A tryptophan in a helix, flanked by a proline and an asparagine, marked the site on this target, a solute-binding protein family 3/N-terminal domain-containing protein from Thalassospira. The binder was a 123-residue nanobody (VHH). All structures and binding outcomes here were computed, and none was measured.

Target sequence: MAKVRPVPTPPVITATRRGPNAEKCTKLRASGAGGWEPVTYLDDRKVARGVGVDILQEFAGKNQLEAEIDLSIPWNRGILMLANGEIDVMAGAYFTLERDAKFLYSRPFASDDVMVFQNASHTFDVNEVRDLIHRRGARPQGGSYGDFLDHYATDYLDIIFSPTGNRILDLLINQRVDYVMLGRYDGLANIANDRIADQIHMVETPLVKNPVMFMFSRKSPCLELVPQLNHFIAELEKTGRLMEMTEIHLPTVP

Starting nanobody: QLQLVESGGGLVQAGGSLRLSCTASGFAEVMGWFRQGPGKEREFVASIWSNGGSTNYADSVKGRFTISRDNAKNTLYLQMNSLKSEDTAVYYCAAQTFDGIGGLTKPSRVEYWGKGTRVTVSS

Modelled complex:
């Protein structure tokens, strides 16, 4: 990987900055994006789902807190509510310097990485973006994979921006391109929906890591629990439970 | 709270052109158009990111429709050329303020909907 988005070291939180006269944490009020499988999403019955939801619900239960999770709030309004202390946490967010100045991040619990997909019969080694030079590539038109990769692809790669994002892997199967860049979760969903898992290889090394973290209001009375949340996430990762919890929310291959 | 108001719908002959507009009351990371034909479910038409250059189109409209936006006016446009009877639908402006890398390609990612504007393509 030639470039990786930085992953912030979780800050050390001292109780003295919040003071003993802060409101007591009795509820963990959360929001998040409503269509971001497997992180946070509303299912067909409008019930909040996702690995971010599951972690918060289990964590709240272990700490004898009520978890109130509402994924129907539009993102921009959720951010305003977070800033004002009307909710405590977004159940998944990317890192940005602007957000880091306003909010408190947990350690990562998911990673919405940009991956390389190949025809399973015509693989080649990819360890960094420059390994794609002289290969024919495609990625979906729309969206952003970060400033570096977007500009690199446009300026230095033989890559098309395909308007048919949900069928982009057909280009691999038909050997119109040598690789496809796609978000990890979008790619896995396309493979499952089209039932093409035996024809597609996903390169294990991501081109871009996009860590996903909980993002807390600095006004939250629950802010003192962030070290315990970080420990809980670390244990889920260490024991393999984090992957299992994520897989529940991915499409299954029939 | 973001409000979206569409305009520009109407009756047009097949092969003709029409330009839809959508004025937003504030900024959205991704804006797009969906449509719902008679007896059909709402389907994706096109989307565009705030940078103005990252666009996506449904296969059925590629080459005929062009999406654009004016961030200074918070206004989204859809230029529809070479219209066909199958383009007859109510067209909905849609917006997403979430910055997810997948973009606005399905209704579950829409955070704000407009009321819609009717387009009828006569033979």
């Amino acid at each position: 990987m030639a470039k990786v988005r930085p992953v912030p070291t979780p800050p050390v939180i001292t109780a003295t900055r919040r003071g003993p006269n802060a409101e007591k944490c009795t509820k963990l009020r959360a929001s998040g994006a409503g269509g971001w499988e497997p992180v946070t999403y509303l299912d067909d019955r409008k019930v909040a789902r996702g690995v971010g939801v599951d972690i918060l619900q289990e964590f709240a239960g272990k700490n004898q807190l009520e978890a109130e999770i509402d994924l129907s709030i539009p993102w921009n309004r959720g951010i305003l509510m977070l800033a004002n202390g009307e909710i405590d946490v977004m159940a998944g967010a990317y890192f940005t310097l602007e957000r880091d100045a306003k909010f408190l991040y947990s350690r990562p619990f998911a990673s919405d990485d940009v991956m390389v997909f190949q025809n399973a019969s015509h693989t080649f080694d990819v360890n960094e973006v420059r390994d794609l030079i002289h290969r024919r590539g495609a990625r979906p038109q729309g969206g952003s994979y970060g400033d570096f990769l977007d500009h690199y692809a446009t300026d230095y790669l033989d890559i098309i921006f395909s308007p048919t994002g949900n069928r982009i892997l057909d280009l691999l199967i038909n050997q119109r391109v040598d690789y496809v860049m796609l978000g990890r979760y979008d790619g896995l969903a396309n493979i499952a929906n089209d039932r093409i898992a035996d024809q597609i290889h996903m390169v294990e090394t991501p081109l871009v890591k996009n860590p996903v973290m909980f993002m807390f209001s600095r006004k939250s009375p629950c802010l003192e629990l962030v070290p315990q949340l970080n420990h809980f996430i670390a244990e889920l990762e260490k024991t393999g439970r984090l992957m299992e919890m994520t897989e529940i929310h991915l499409p299954t291959v029939p | 709270q973001l409000q979206l108001v569409e305009s520009g719908g109407g009756l047009v002959q097949a092969g003709g052109s029409l330009r839809l507009s959508c004025t937003a009351s504030g900024f959205a990371e991704v804006m797009g158009w969906f449509r719902q034909g008679p007896g059909k479910e709402r389907e994706f038409v096109a989307s565009i990111w705030s940078n103005g250059g990252s666009t996506n189109y449904a296969d059925s409209v590629k080459g005929r429709f062009t999406i654009s936006r004016d961030n200074a006016k918070n206004t989204l446009y859809l230029q529809m050329n070479s219209l066909k009877s199958e383009d007859t639908a109510v067209y909905y402006c849609a917006a997403q303020t979430f910055d997810g890398i997948g973009g606005l390609t399905k209704p579950s990612r829409v955070e704000y909907w407009g009321k819609g504007t009717r387009v009828t393509v006569s033979s």

Numbering ran sequentially along each chain, with no antibody scheme. Each candidate was made from, and compared with, the working design, meaning the best one so far and initially the starting nanobody.

Candidate 1 was F98V, at a binder phenylalanine that rested against target A33, W36 and W75. The predicted effect was strongly negative. No reliable pose emerged, which suggested that valine was too small to replace an aromatic ring against the tryptophans.

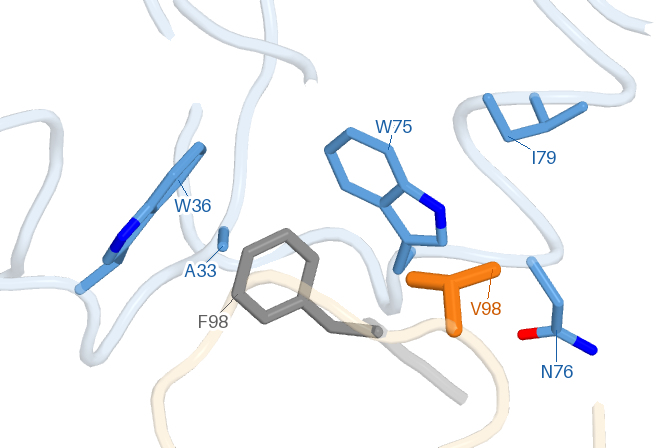
F98V overlaid on the earlier pose, with the old side chain gray, the new one orange and target A33, W36, W75, N76 and I79 blue. In every panel, a dashed line is a polar contact in that particular model; only those that persist from model to model count as bonds in the text.

In candidate 2, N56G removed a side chain that only grazed target Q141 and P163. Its predicted effect was sharply negative, and the nanobody could not be placed with confidence. Such light contacts did not explain the loss, though glycine may have loosened the backbone.

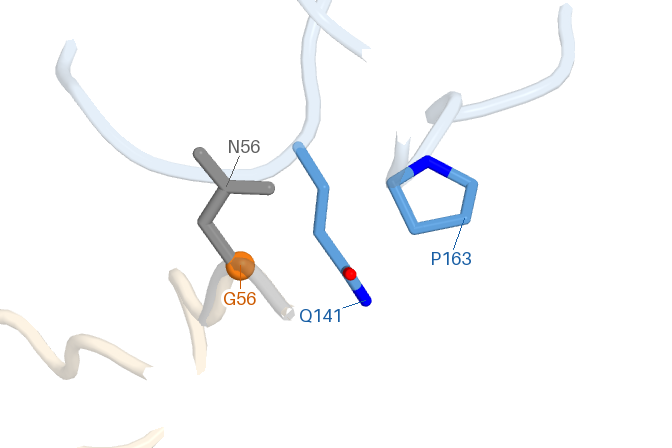
N56G overlaid on the earlier pose, near target Q141 and P163.

Candidate 3 combined W49H/N56S/F98V. Binder W49 had leaned on target G143, while N56 lay near target Q141 and P163, and F98 covered target A33, W36 and W75. The predicted effect was heavily negative, with no dependable pose. F98V had done similar damage alone, so the other mutations could not be judged.

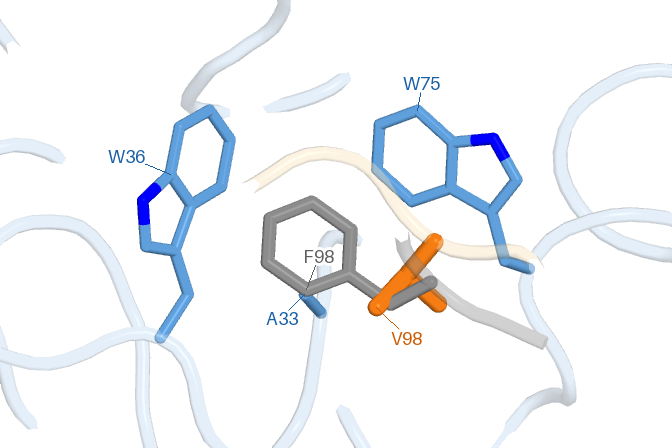
F98V beside target A33, W36 and W75.

E111R, candidate 4, reversed the charge of a glutamate that sat against target P74 and W75 and hydrogen-bonded to the W75 backbone. A large negative effect was predicted. The binding mode became uncertain, perhaps because arginine was longer and could not accept a hydrogen bond as a carboxylate could.

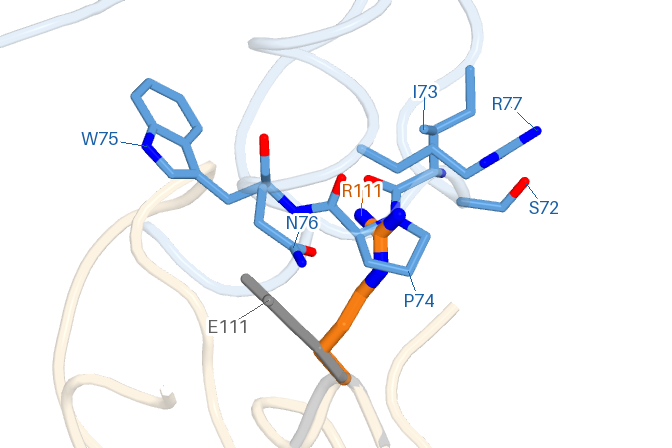
E111R overlaid on the earlier pose, near target P74, W75, N76 and R77.

Candidate 5 carried D99S/I101M/G102F. Binder D99 had formed a salt bridge with target R99, I101 had touched target Y94, D112 and Y145 with a backbone hydrogen bond to Y94, and G102 had brushed target D186. The predicted effect was strongly negative, leaving no credible pose. Losing the charge or crowding the glycine's place could each have been responsible.

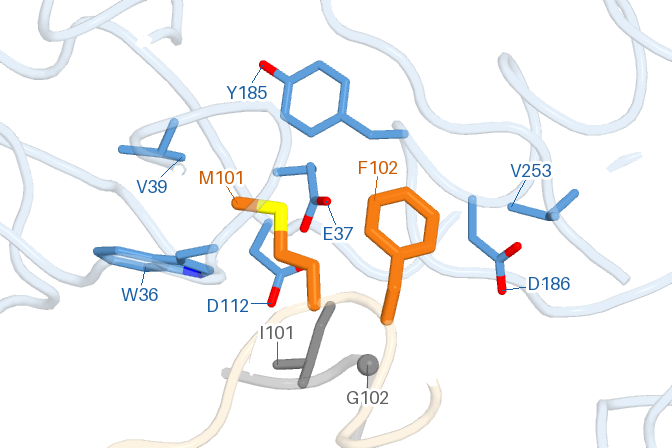
I101M and G102F near target W36, D112, Y185 and D186.

Candidate 6, E111F, put an aromatic ring where the glutamate had met target P74 and W75. The effect was predicted to be very negative, and no placement was trustworthy. Like arginine, phenylalanine added bulk and lacked an acceptor for the target's W75 backbone, a plausible common cause.

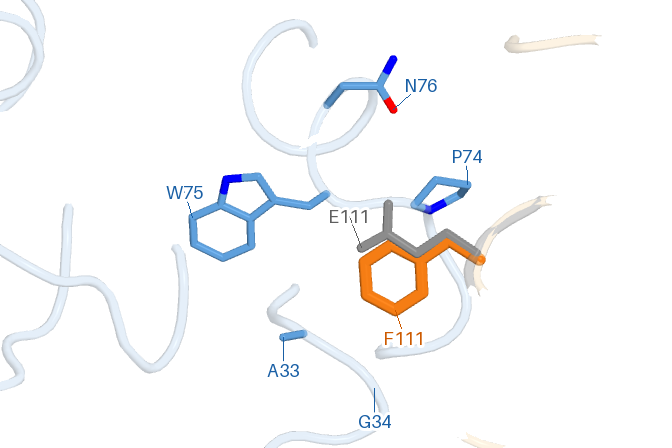
E111F overlaid on the earlier pose, near target A33, P74 and W75.

With T97I, candidate 7 replaced a threonine that nestled against target N76 and hydrogen-bonded to its backbone and side chain. The predicted effect was steeply negative. No convincing complex formed, probably because isoleucine kept the branched shape but lacked the hydroxyl.

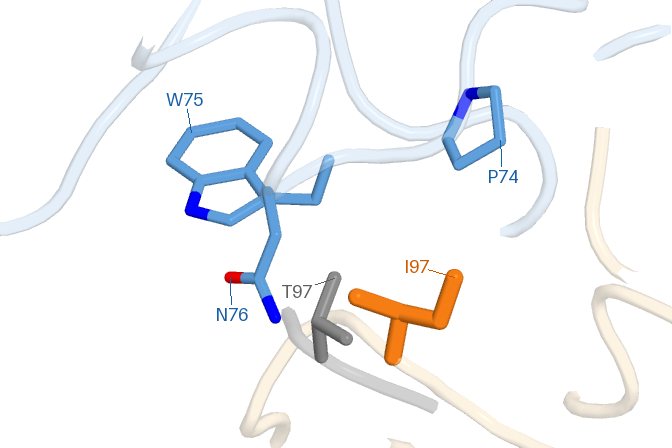
T97I beside target P74, W75 and N76.

Candidate 8, D99E, lengthened the binder acid that paired with target R99 by one methylene. The predicted effect was strongly positive, and this became the working design. Binder E99 kept the salt bridge and also lay against target Y94, while the pose shifted. Binder S54 traded contact with target G142 for a hydrogen bond to target D150, and binder N56 took up contact with G142. Binder I101 gained a backbone hydrogen bond to target D112 but lost its packing against target Y94, and binder R109 lost its salt bridge to target D186. The extra reach probably let the nanobody settle differently while holding on to target R99.

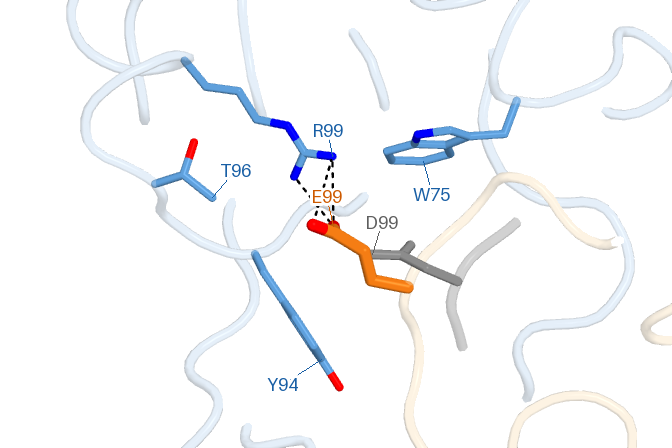
D99E among target W75, Y94, T96 and R99.

Candidate 9 added S54T/G100E/R109S. Binder S54 had hydrogen-bonded to target D150, and R109 to the backbone of target G35, while G100 had skimmed target W36, Y94 and D112. Together they had a large negative predicted effect and gave no reliable pose. Glutamate may have been cramped or repelled near target D112, but no mutation was isolated.

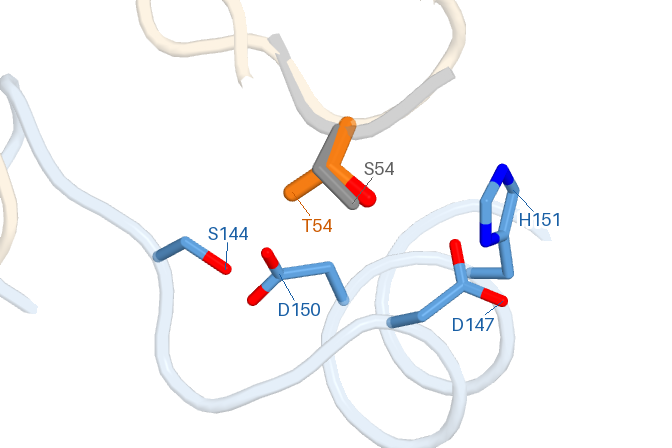
S54T overlaid on the earlier pose, near target S144, D147, D150 and H151.

T97H, candidate 10, changed the threonine that still touched target N76 and bonded to its backbone. The predicted effect was strongly negative. Histidine lay against target W75 instead, and binder Y112 also lost its hydrogen bond to target N76. As with isoleucine, the likely problem was the loss of a small hydroxyl-bearing side chain that fitted the asparagine.

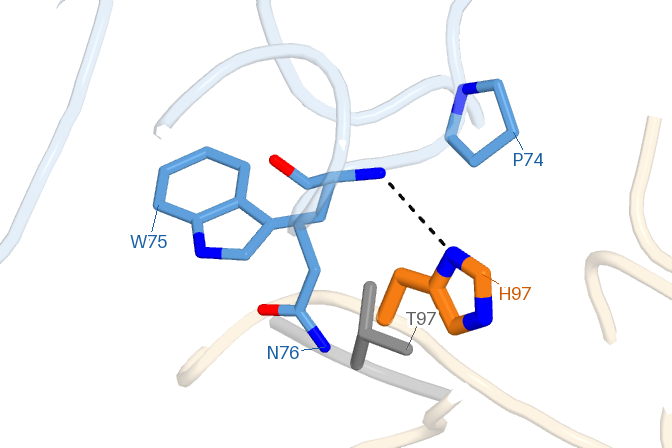
T97H beside target P74, W75 and N76.

Candidate 11 was N51D/G53D/E111I. Binder N51 had touched and hydrogen-bonded to target D147, G53 had no lasting partner, and E111 had held target P74 and the W75 backbone. A severely negative effect was predicted, and the pose was unresolved. New acids near target D147 may have been repelled, and isoleucine could not supply the glutamate's hydrogen bond.

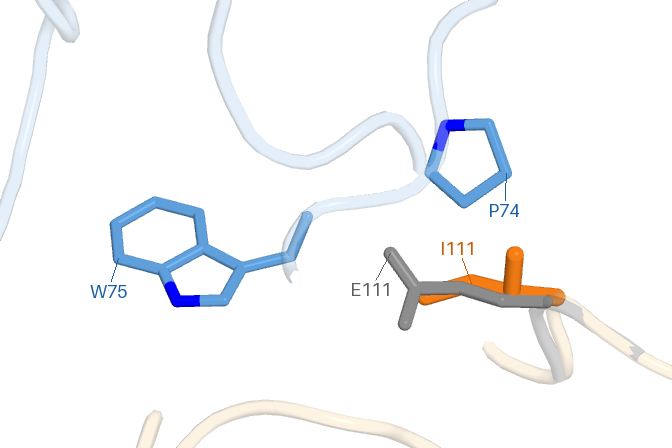
E111I overlaid on the earlier pose, beside target P74 and W75.

Candidate 12 brought V30A/I101L/G102V. Binder V30 had made no consistent target contact, and G102 had lightly touched target G143 and S144. Binder I101 had rested on target D112 and Y145, its backbone bonding to target Y94 and D112. The predicted effect was positive, and all three mutations joined D99E in the working design. L101 lacked those backbone bonds but reached target V114 as well as D112 and Y145. V102 grazed target G143 and D186, and binder E99 gained a hydrogen bond to the target's Y94 backbone. A better hydrophobic fit for leucine was plausible, though the credit belonged to the set.

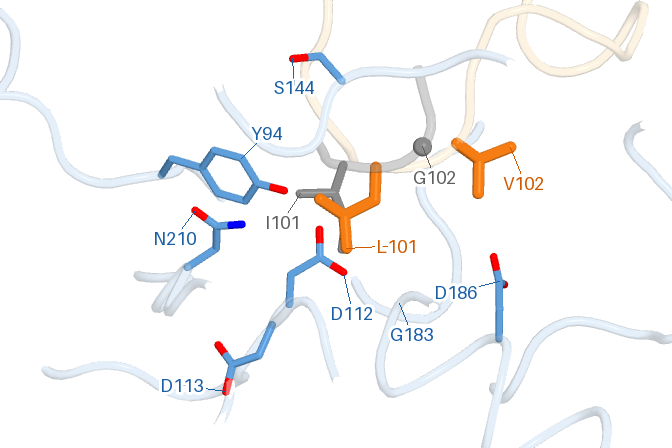
I101L and G102V near target Y94, D112, S144 and D186.

In candidate 13, the mutations were N56Y/F98L/V102Y. Binder N56 had touched target Q141 and bonded to its backbone, F98 had covered target A33, G35, W36 and W75, and V102 had brushed target G143 and D186. The predicted effect was deeply negative. The nanobody took a different pose, with Y56 on target F95, L98 against target R107, N230, H231 and A234, and Y102 against target F95, Y105, P108 and M213. Bulky tyrosines and the missing phenylalanine probably made the earlier fit unfavorable.

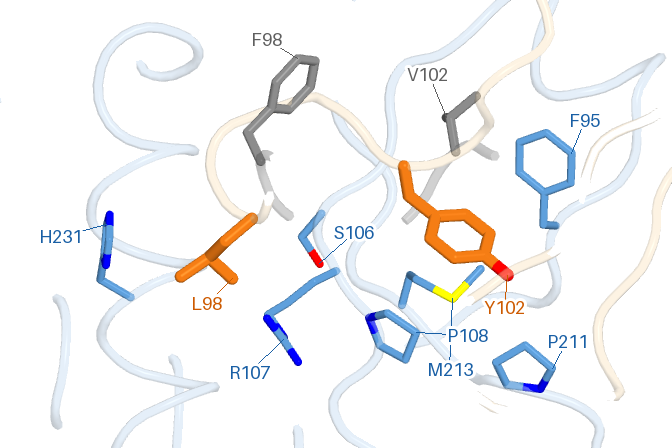
F98L and V102Y near target F95, R107, P108, M213 and H231, with the old binder overlaid on the new pose.

Candidate 14 made F98Y/G100S/E111D. Binder F98 had occupied the target's tryptophan patch, G100 had skirted target W36, Y94, D112 and S144, and E111 had engaged target P74 and the W75 backbone. The predicted effect was roughly neutral, so the working design stayed. Y98 kept target A33 and W75 and hydrogen-bonded to the target's G35 backbone, S100 grazed target S144, and D111 retained only target P74. Hydrogen bonds from binder T97 to target N76 and from binder E99 to the target's Y94 backbone disappeared. The tyrosine's new bond may have offset these losses.

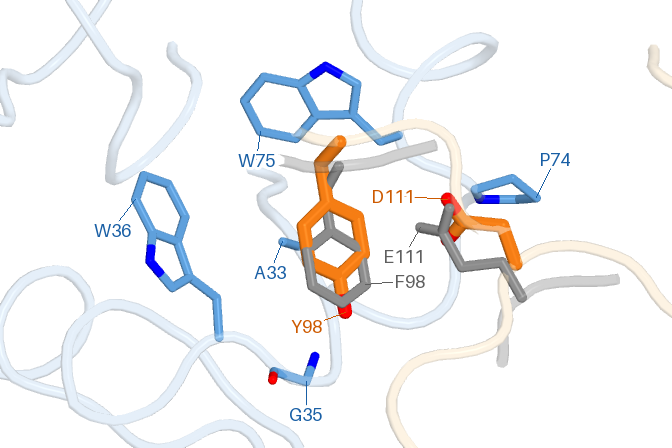
F98Y and E111D near target A33, G35, W36, P74 and W75.

Candidate 15 took G100S alone, at the same glycine near target W36, Y94, D112 and S144. Here the predicted effect was strongly negative. Serine pressed against target W36, and neighboring binder E99 lost its salt bridge to target R99 and its bond to the target's Y94 backbone. Even a small side chain apparently disturbed this loop, although F98Y or E111D seemed to have helped accommodate it in the previous candidate.

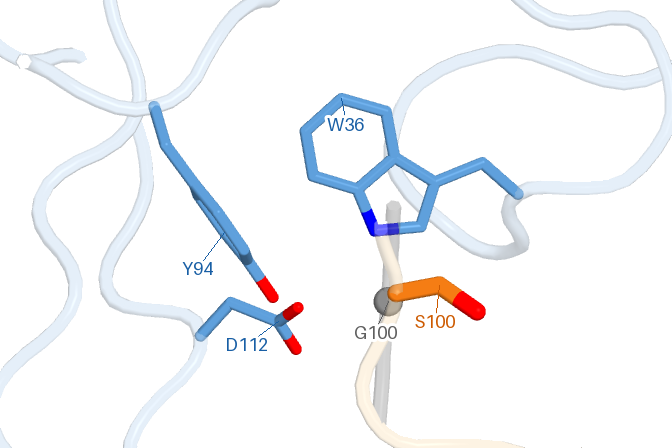
G100S among target W36, Y94 and D112.

Candidate 16 combined L101F/E111I/Y112F. Binder L101 had fitted against target D112, V114 and Y145, and E111 had met target P74 and the W75 backbone. Binder Y112 had lain on target P74 and N76, hydrogen-bonding to the latter. The predicted effect was large and negative, with no dependable pose. Lost polar groups or an oversized ring at position 101 could have accounted for it.

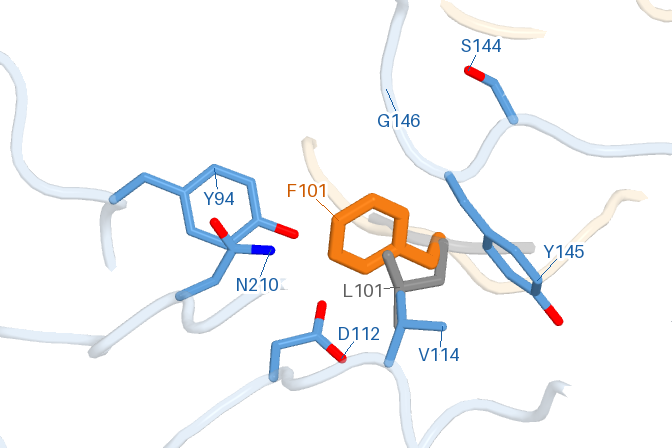
L101F near target Y94, D112, V114 and Y145.

The best design overall was candidate 12, carrying V30A/D99E/I101L/G102V. Relative to the starting nanobody, the predicted effect was strongly positive, and the interface was modelled with confidence.

Final nanobody: QLQLVESGGGLVQAGGSLRLSCTASGFAEAMGWFRQGPGKEREFVASIWSNGGSTNYADSVKGRFTISRDNAKNTLYLQMNSLKSEDTAVYYCAAQTFEGLVGLTKPSRVEYWGKGTRVTVSS

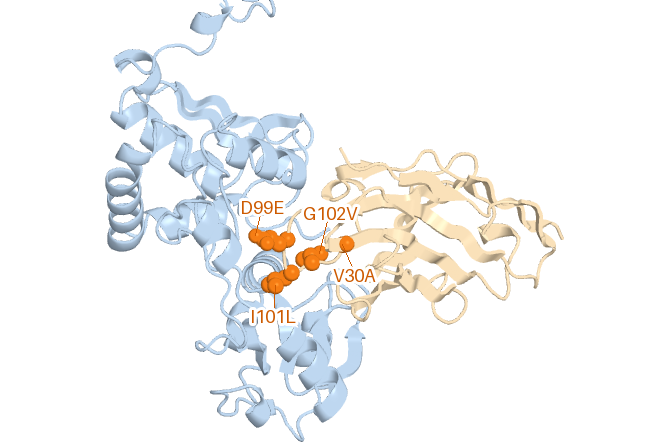
The whole final complex, with the target pale blue, the binder pale orange and the side chains of V30A/D99E/I101L/G102V as orange spheres.

The predictions favored an interface centered on binder positions 97 to 101. They preferred threonine at 97 for hydrogen bonding to target N76, and an aromatic ring at 98 against target A33, W36 and W75. Glutamate at 99, reaching target R99 and Y94, gave the only gain traced to a single mutation. Glycine was the safest choice at 100, and leucine at 101 suited target V114 and Y145 in the company of A30 and V102. Around this core, the favored design kept binder N56 at target Q141, an acid at 111 beside target P74 and W75, and binder Y112 bonded to target N76.

The same predictions argued against aliphatic residues at binder position 98, larger side chains at 97, glycine at 56, serine alone at 100, and basic or hydrophobic residues at 111. Aromatics at 101 or 102 and extra acids near target D112 or D147 also looked unpromising, though they appeared only in combinations.